The target is a DUF4783 domain-containing protein from Fibrella aquatilis.

Target sequence: MLLITLPSLTLDNDINVLIISSVKAGKAAPLATYFDKQIELKIDALQVDYTTVSARQAELILGTFFRKYPPYRFEYIYKGGSGNLLYRTGSYYTGEDHYQVYVLMHRRADKRVVIHSLQFRKA

Starting nanobody, numbered sequentially along the chain: QVQLQESGGGLVQAGGSLRLSCAVSGSTFSIYNPGWYRQAPGKQREFVASIIDNVMTFYRDSVKGRFTISRDNAKNTVYLQMNSLKPEDTAVYYCNADKPVPVDGPDSVNYWGQGTQVTVSS

Predicted complex (target, then binder):
Amino acid sequence: MLLITLPSLTLDNDINVLIISSVKAGKAAPLATYFDKQIELKIDALQVDYTTVSARQAELILGTFFRKYPPYRFEYIYKGGSGNLLYRTGSYYTGEDHYQVYVLMHRRADKRVVIHSLQFRKA
Amino acid sequence: QVQLQESGGGLVQAGGSLRLSCAVSGSTFSIYNPGWYRQAPGKQREFVASIIDNVMTFYRDSVKGRFTISRDNAKNTVYLQMNSLKPEDTAVYYCNADKPVPVDGPDSVNYWGQGTQVTVSS
């Protein structure tokens, strides 16, 4: 059996791979493991616009969004950021709707990257 | 190709206000996501505020409700309105222009200004 070693890859917590897979699967719980203690959450389809919401409440709200507006396509398109700020922009497709997605992340002092803001804006 | 110059810094008492400006030269400013960062002596540069996609504003938690970032594309200028200033806001403030790049592409391109000192006395 060929052992494929991934020592650098197993240490590489690519939060964006996990965000993409969680959103594509419509799974709020795995996604919420990367939330900061509190996040900004905006979801146009639900008229949600919270400057600050707890990680647990954000998980619940996202679960409702994914069930009501299940994605058939989600992808990042652009990236940027500077210093400890990281962001991705992308597209979320559900039914006949298209949402622009903004994922704002920050690198904490312990080098973990967490989600600070998550927004689904109707395109 | 893009050049940024900050102004409006100075000395202010705690509770006071300042408005920073960042003059941007370059014909492509509208495609950049501007931001403000700050650095106190001996500390790492930290994010303060940004505008993404011309409409989405983001703020460091410690400045939410006190600071407002805005842009005026007709004047090629980015602003940071700083209210209710505290001594911990003392730093050199840097304007940044971040050009988003495709997710599969090379690292994003950033341009920085030279900074403007903000000092908040108690």

All structures here are predictions, and every effect on binding is judged from those models rather than measured.

## Variant 1: F58→Y

The swap F58→Y, in the nanobody's CDR2, is expected to enhance affinity. F58 rests against the target's strand residues L104, S117 and Q119. Tyrosine keeps the first two contacts, gives up Q119, reaches L85, and hydrogen bonds to the target's H106 and H116. The nanobody's I52 and M56 also settle against L104.

The likely advantage is that tyrosine suits a mixed surface, offering a ring to the leucines and a hydroxyl to the histidines. This variant becomes the baseline.

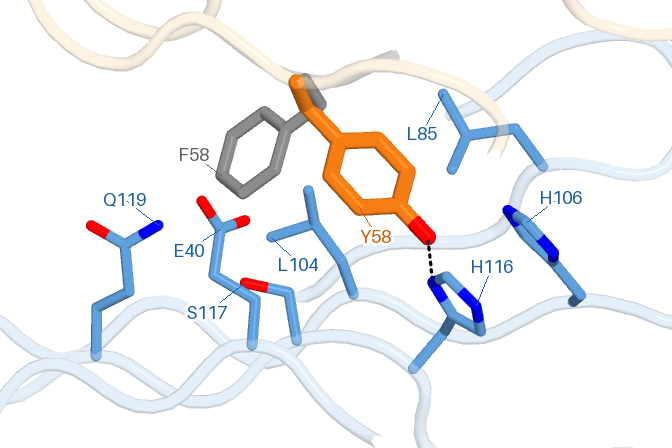
F58→Y near the target's L85, L104, H106, H116 and S117, with the old side chain in gray, the new one in orange and target residues in blue. These views use one predicted model apiece and draw its polar contacts as dashes; the discussion ignores those that don't recur across predictions.

## Variant 2: M56→V and D98→N

Pairing M56→V in CDR2 with D98→N in CDR3 is expected to raise affinity further. The shorter valine keeps methionine's contacts with the target's Q119 and R121 and trades L104 for Y102. Asparagine sheds aspartate's charge and its contact with the target's G80, but still hydrogen bonds to Y87 and the G81 backbone. Elsewhere, the nanobody's S108 gains a bond to that backbone, while Y58 lets go of H106.

A less flexible side chain at 56 could help, as could a neutral one at 98, but their effects can't be separated. Both swaps join the baseline.

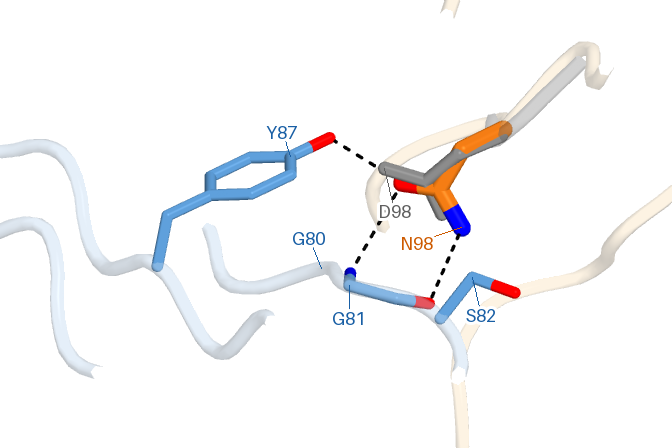
D98→N beside the target's G80, G81, S82 and Y87.

## Variant 3: N110→T

With N110→T, late in CDR3, expected affinity hardly moves. Threonine's hydroxyl lets it keep asparagine's hydrogen bonds to the target's S82 and G81 backbone, though it lies less snugly against S82. The nanobody's S108 loses its bond to G81, and D107 gains a salt bridge to the target's K79. Either small polar residue seems adequate, and the baseline keeps N110.

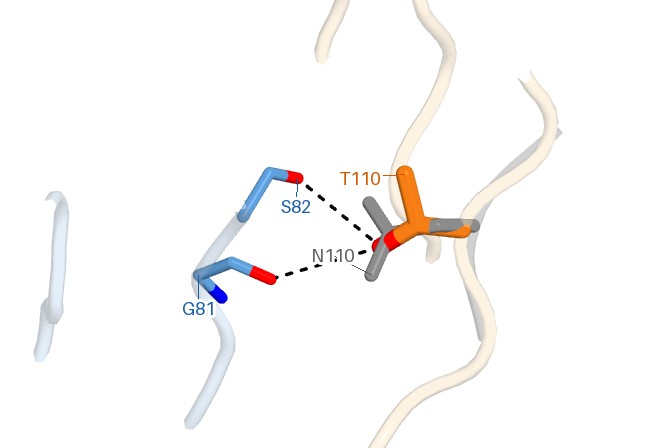
N110→T next to the target's G81 and S82.

## Variant 4: N96→P

N96→P, at the base of CDR3, is expected to reduce affinity sharply. Asparagine only grazes the target's S82, and proline makes fuller contact. A few other contacts form too, but the nanobody's N98 stops leaning on the target's Y87, and framework residues D61 and K64 lose hydrogen bonds to its H116 and T51 backbone.

Proline has no backbone NH and restricts the chain's shape, so it may distort the strand that launches the loop. N96 stays.

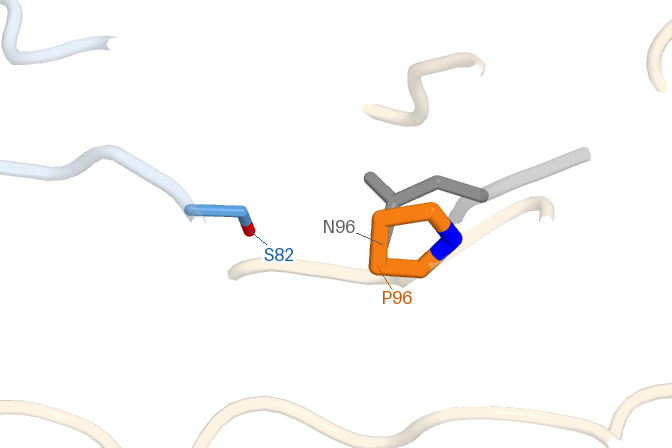
N96→P alongside the target's S82.

## Variant 5: P100→M

The CDR3 swap P100→M leaves expected affinity about where it was. Proline sits against the target's Y87, and the longer methionine touches both Y87 and Y78. Its nonpolar side chain suits these rings, but the added flexibility may offset the extra contact. The swap is not carried forward.

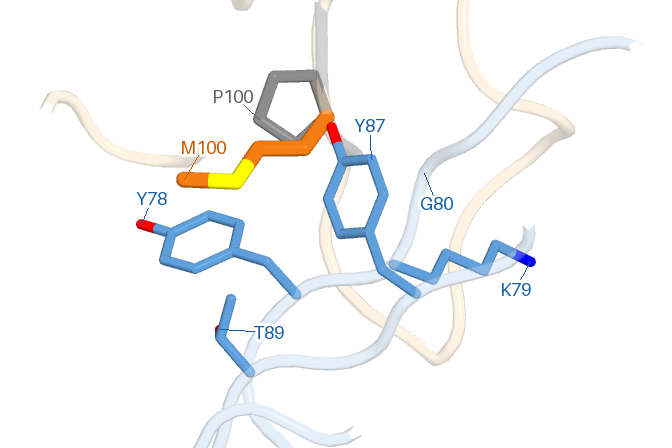
P100→M with the target's Y78, Y87 and neighboring residues.

## Variant 6: N33→R and P102→M

Combining N33→R in CDR1 with P102→M in CDR3 is expected to weaken binding. N33 hydrogen bonds to the target's Y87, whereas the much longer arginine merely brushes it. Methionine takes over proline's contact with the target's Y78.

The missing bond is one plausible cause and a looser CDR3 is another. Neither swap is tested alone, and both are dropped.

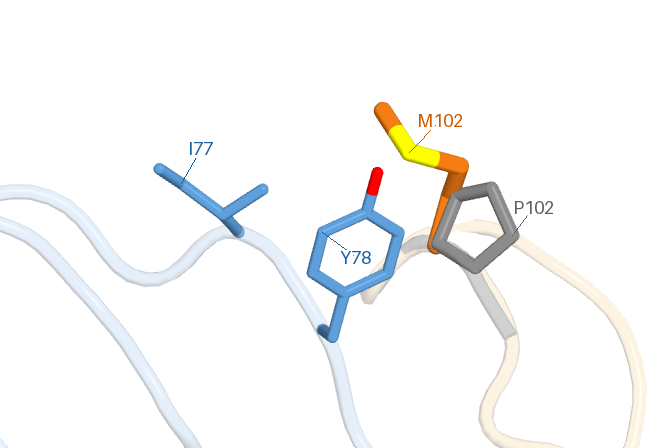
P102→M near the target's I77 and Y78.

## Variant 7: Y58→K and N98→T

For Y58→K in CDR2 together with N98→T in CDR3, the prediction is lower affinity. Lysine still reaches the target's L104 and S117 and bonds to H116, but it lacks tyrosine's ring and loses L85. Threonine makes neither of asparagine's hydrogen bonds, to G81 and Y87, and hardly meets the target at all.

CDR3 contacts also shift, with the nanobody's P100 moving from the target's Y87 to Y78 and P102 losing its hold. Either swap could be responsible, and the baseline takes neither.

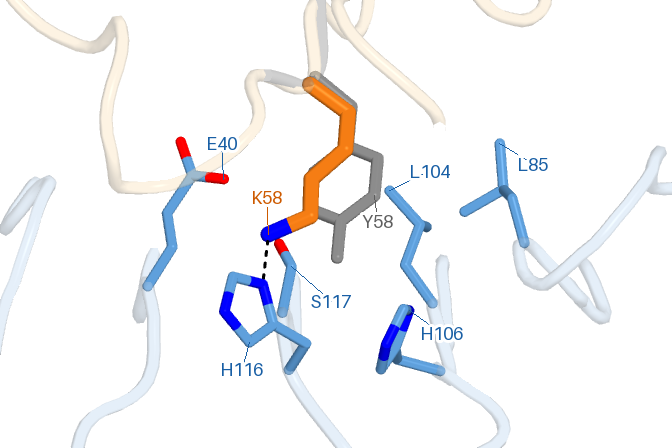
Y58→K among the target's L85, L104, H106, H116 and S117.

## Variant 8: N33→W and P102→H

Affinity is expected to fall when N33→W in CDR1 accompanies P102→H in CDR3. Tryptophan lies against the target's Y87 and T89 but does not reproduce asparagine's hydrogen bond. Histidine replaces proline's steady contact with Y78 by glancing ones along the target's I77, Y78 and K79, and the nanobody's P100 comes away from Y87.

The larger rings seem a poor exchange for a polar bond and a compact proline, though their shares of the loss are unknown. The baseline is unchanged.

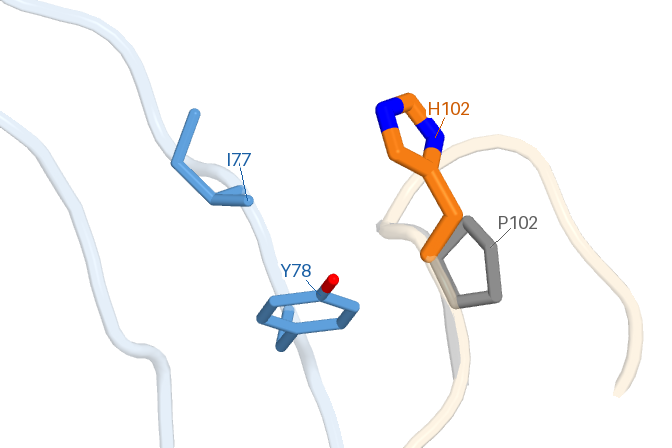
P102→H beside the target's I77 and Y78.

## Variant 9: V101→Q

V101→Q, in the middle of CDR3, is expected to have little effect on affinity. Valine both touches the target's K79 and forms a backbone-to-backbone hydrogen bond with it. Glutamine keeps only the bond. This suggests that the main chain does most of the work here, as is common when a loop pairs with a strand. The baseline retains valine.

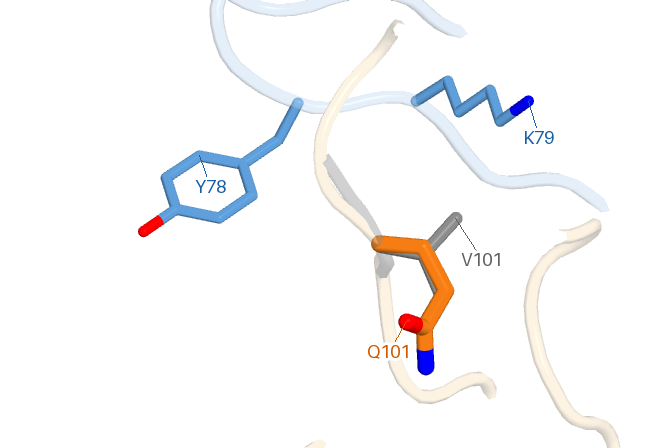
V101→Q by the target's Y78 and K79.

## Variant 10: N33→M and D53→T

Together, N33→M in CDR1 and D53→T in CDR2 are expected to cause a large drop in affinity. N33 and D53 hydrogen bond to the target's Y87 and Y102, respectively. Their replacements touch the same tyrosines without bonding to them. The nanobody's Y58 and D61 also lose their bonds to the target's H116, and V56 leaves R121.

Removing two polar anchors at once may loosen this whole side of the interface. Neither swap is kept.

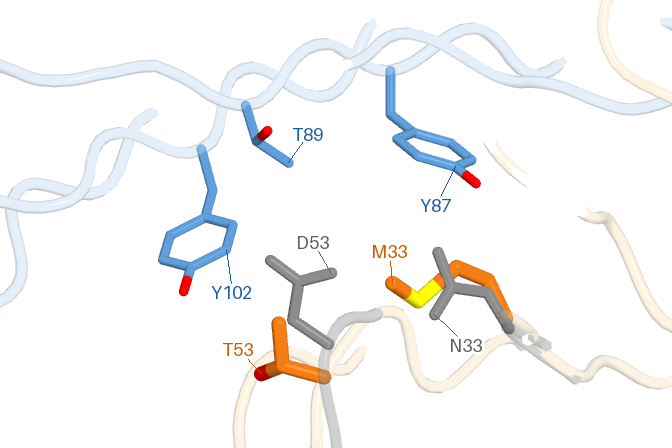
D53→T and N33→M with the target's Y87, T89 and Y102.

## Variant 11: D53→L

On its own, the CDR2 swap D53→L is expected to reduce affinity. Leucine touches the target's Y102 and adds T89, but it cannot accept a hydrogen bond as aspartate does. The nanobody's Y58 regains its bond to H106, while P102 and W112 lose contact with the target's Y78 and S82.

Extra nonpolar contact apparently does not make up for what aspartate provides, so D53 remains.

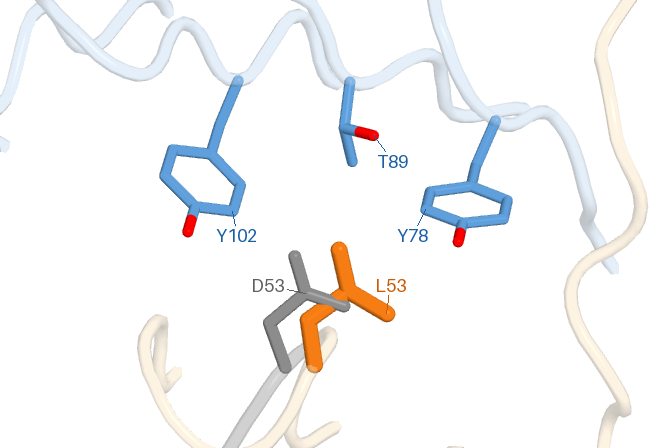
D53→L near the target's Y78, T89 and Y102.

## Variant 12: N98→H

Expected affinity holds roughly steady with N98→H in CDR3. Histidine can donate and accept hydrogen bonds, and it reproduces asparagine's links to the target's Y87 and G81 backbone, which probably explains the tolerance.

Other contacts reshuffle. The nanobody's Y37 gains a bond to S82 and D107 pairs with K79, while S108 and D53 lose their bonds to G81 and Y102. That last loss cautions against explaining aspartate's value by one bond alone. The baseline keeps N98.

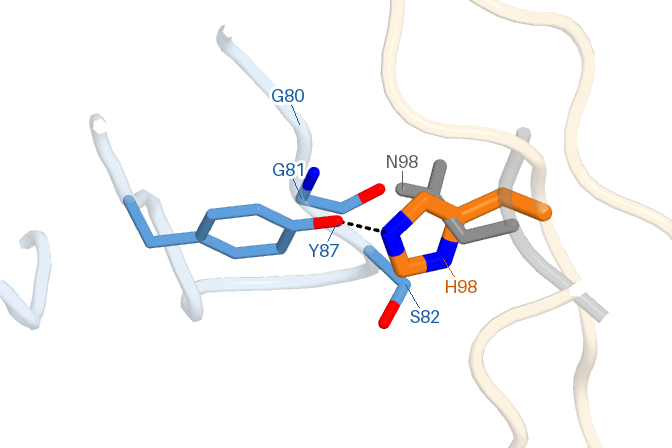
N98→H beside the target's G80, G81, S82 and Y87.

## Variant 13: P100→L and V101→W

The adjacent CDR3 swaps P100→L and V101→W are expected to weaken binding greatly. Leucine keeps proline's contact with the target's Y87 and adds Y78, and tryptophan keeps both of valine's interactions with K79. The nanobody's N98 no longer leans on Y87, while Y58 regains H106.

These contacts don't explain so large a drop. Each position tolerated a different swap alone, so branched leucine and bulky tryptophan may strain the loop, separately or together. Both are discarded.

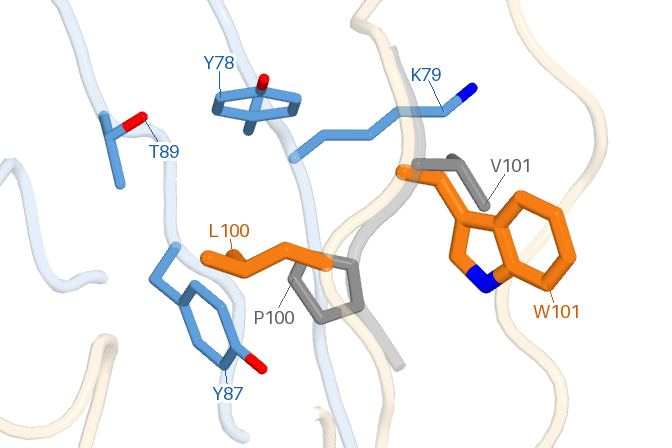
P100→L and V101→W with the target's Y78, K79, Y87 and T89.

## Variant 14: S108→G

Trimming CDR3 with S108→G makes no clear difference to expected affinity. Serine touches the target's G80 and bonds to the G81 backbone, whereas glycine makes no lasting contact. The nanobody's V103 also loses its bond to K79 and W112 leaves S82, but D107 gains a salt bridge to K79, which may compensate. Serine appears dispensable, though it stays in the baseline.

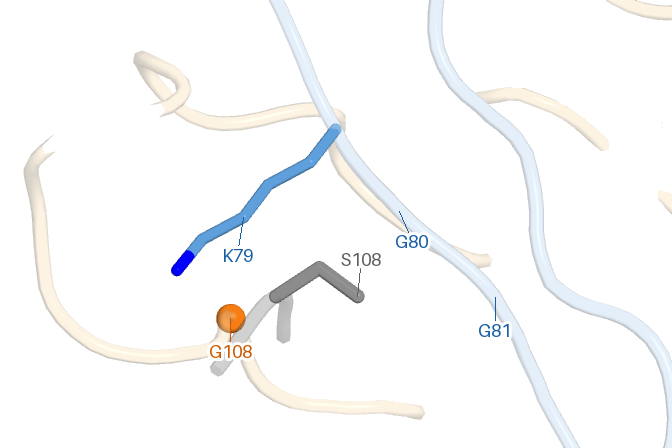
S108→G near the target's K79, G80 and G81.

## Variant 15: D53→I

Lower affinity is the expected result of D53→I in CDR2. Isoleucine touches the target's Y102 without aspartate's hydrogen bond, and the nanobody's neighboring I52 loses contact with that ring. As with leucine, a branched nonpolar side chain seems a poor substitute for a small carboxylate here. The swap is set aside.

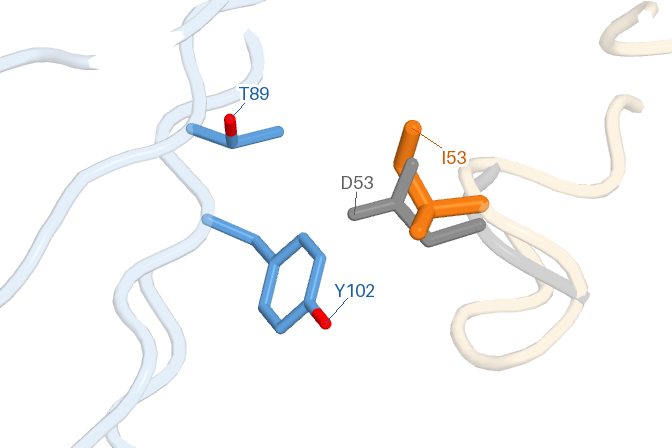
D53→I next to the target's T89 and Y102.

## Variant 16: S50→Q

S50→Q, at the start of CDR2, is expected to leave affinity essentially unchanged. Serine scarcely reaches the target's L85, and the longer glutamine rests against it, although a polar amide probably gains little from a leucine. The nanobody's V55 adds a backbone bond to the target's R121, while N110 loses its bond to S82. The baseline keeps serine.

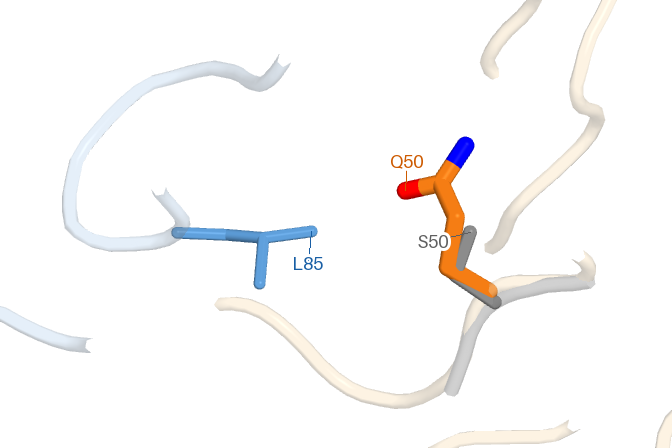
S50→Q beside the target's L85.

## What the target favors

The best design is variant 2, carrying M56→V, F58→Y and D98→N. Its interface is confidently modelled, and its expected affinity is far higher than that of the starting nanobody.

Final sequence: QVQLQESGGGLVQAGGSLRLSCAVSGSTFSIYNPGWYRQAPGKQREFVASIIDNVVTYYRDSVKGRFTISRDNAKNTVYLQMNSLKPEDTAVYYCNANKPVPVDGPDSVNYWGQGTQVTVSS

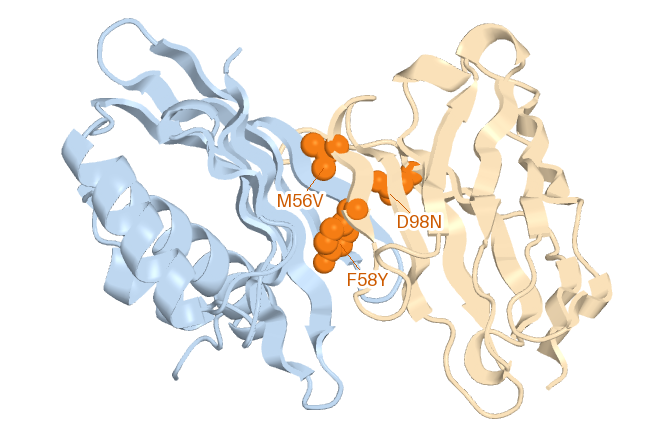
The final complex, with the target in pale blue, the nanobody in pale orange and the side chains that differ from the start as orange spheres.

The predictions favor a nanobody that covers the target's strands with CDR2 and runs CDR3 along its I77 to S82, with backbone bonds from V101 and V103. Framework residues Y37, F47, D61, K64 and W112 extend the footprint.

Tyrosine is preferred at nanobody position 58, where it meets the target's L85, L104 and H116. Position 98 suits a side chain that can bond to both G81 and Y87, such as asparagine or histidine. Aspartate is favored at 53, facing the target's Y102, with compact valine nearby at 56. Asparagine is the safest choice at 33 and proline at 102, although their replacements were only tested in pairs.

Positions 50, 100, 101, 108 and 110 each tolerate a single swap without predicted gain. The models argue against proline at 96, leucine or isoleucine at 53, the combination of L100 and W101, and trading the hydrogen bonds to the target's tyrosines for nonpolar contact alone.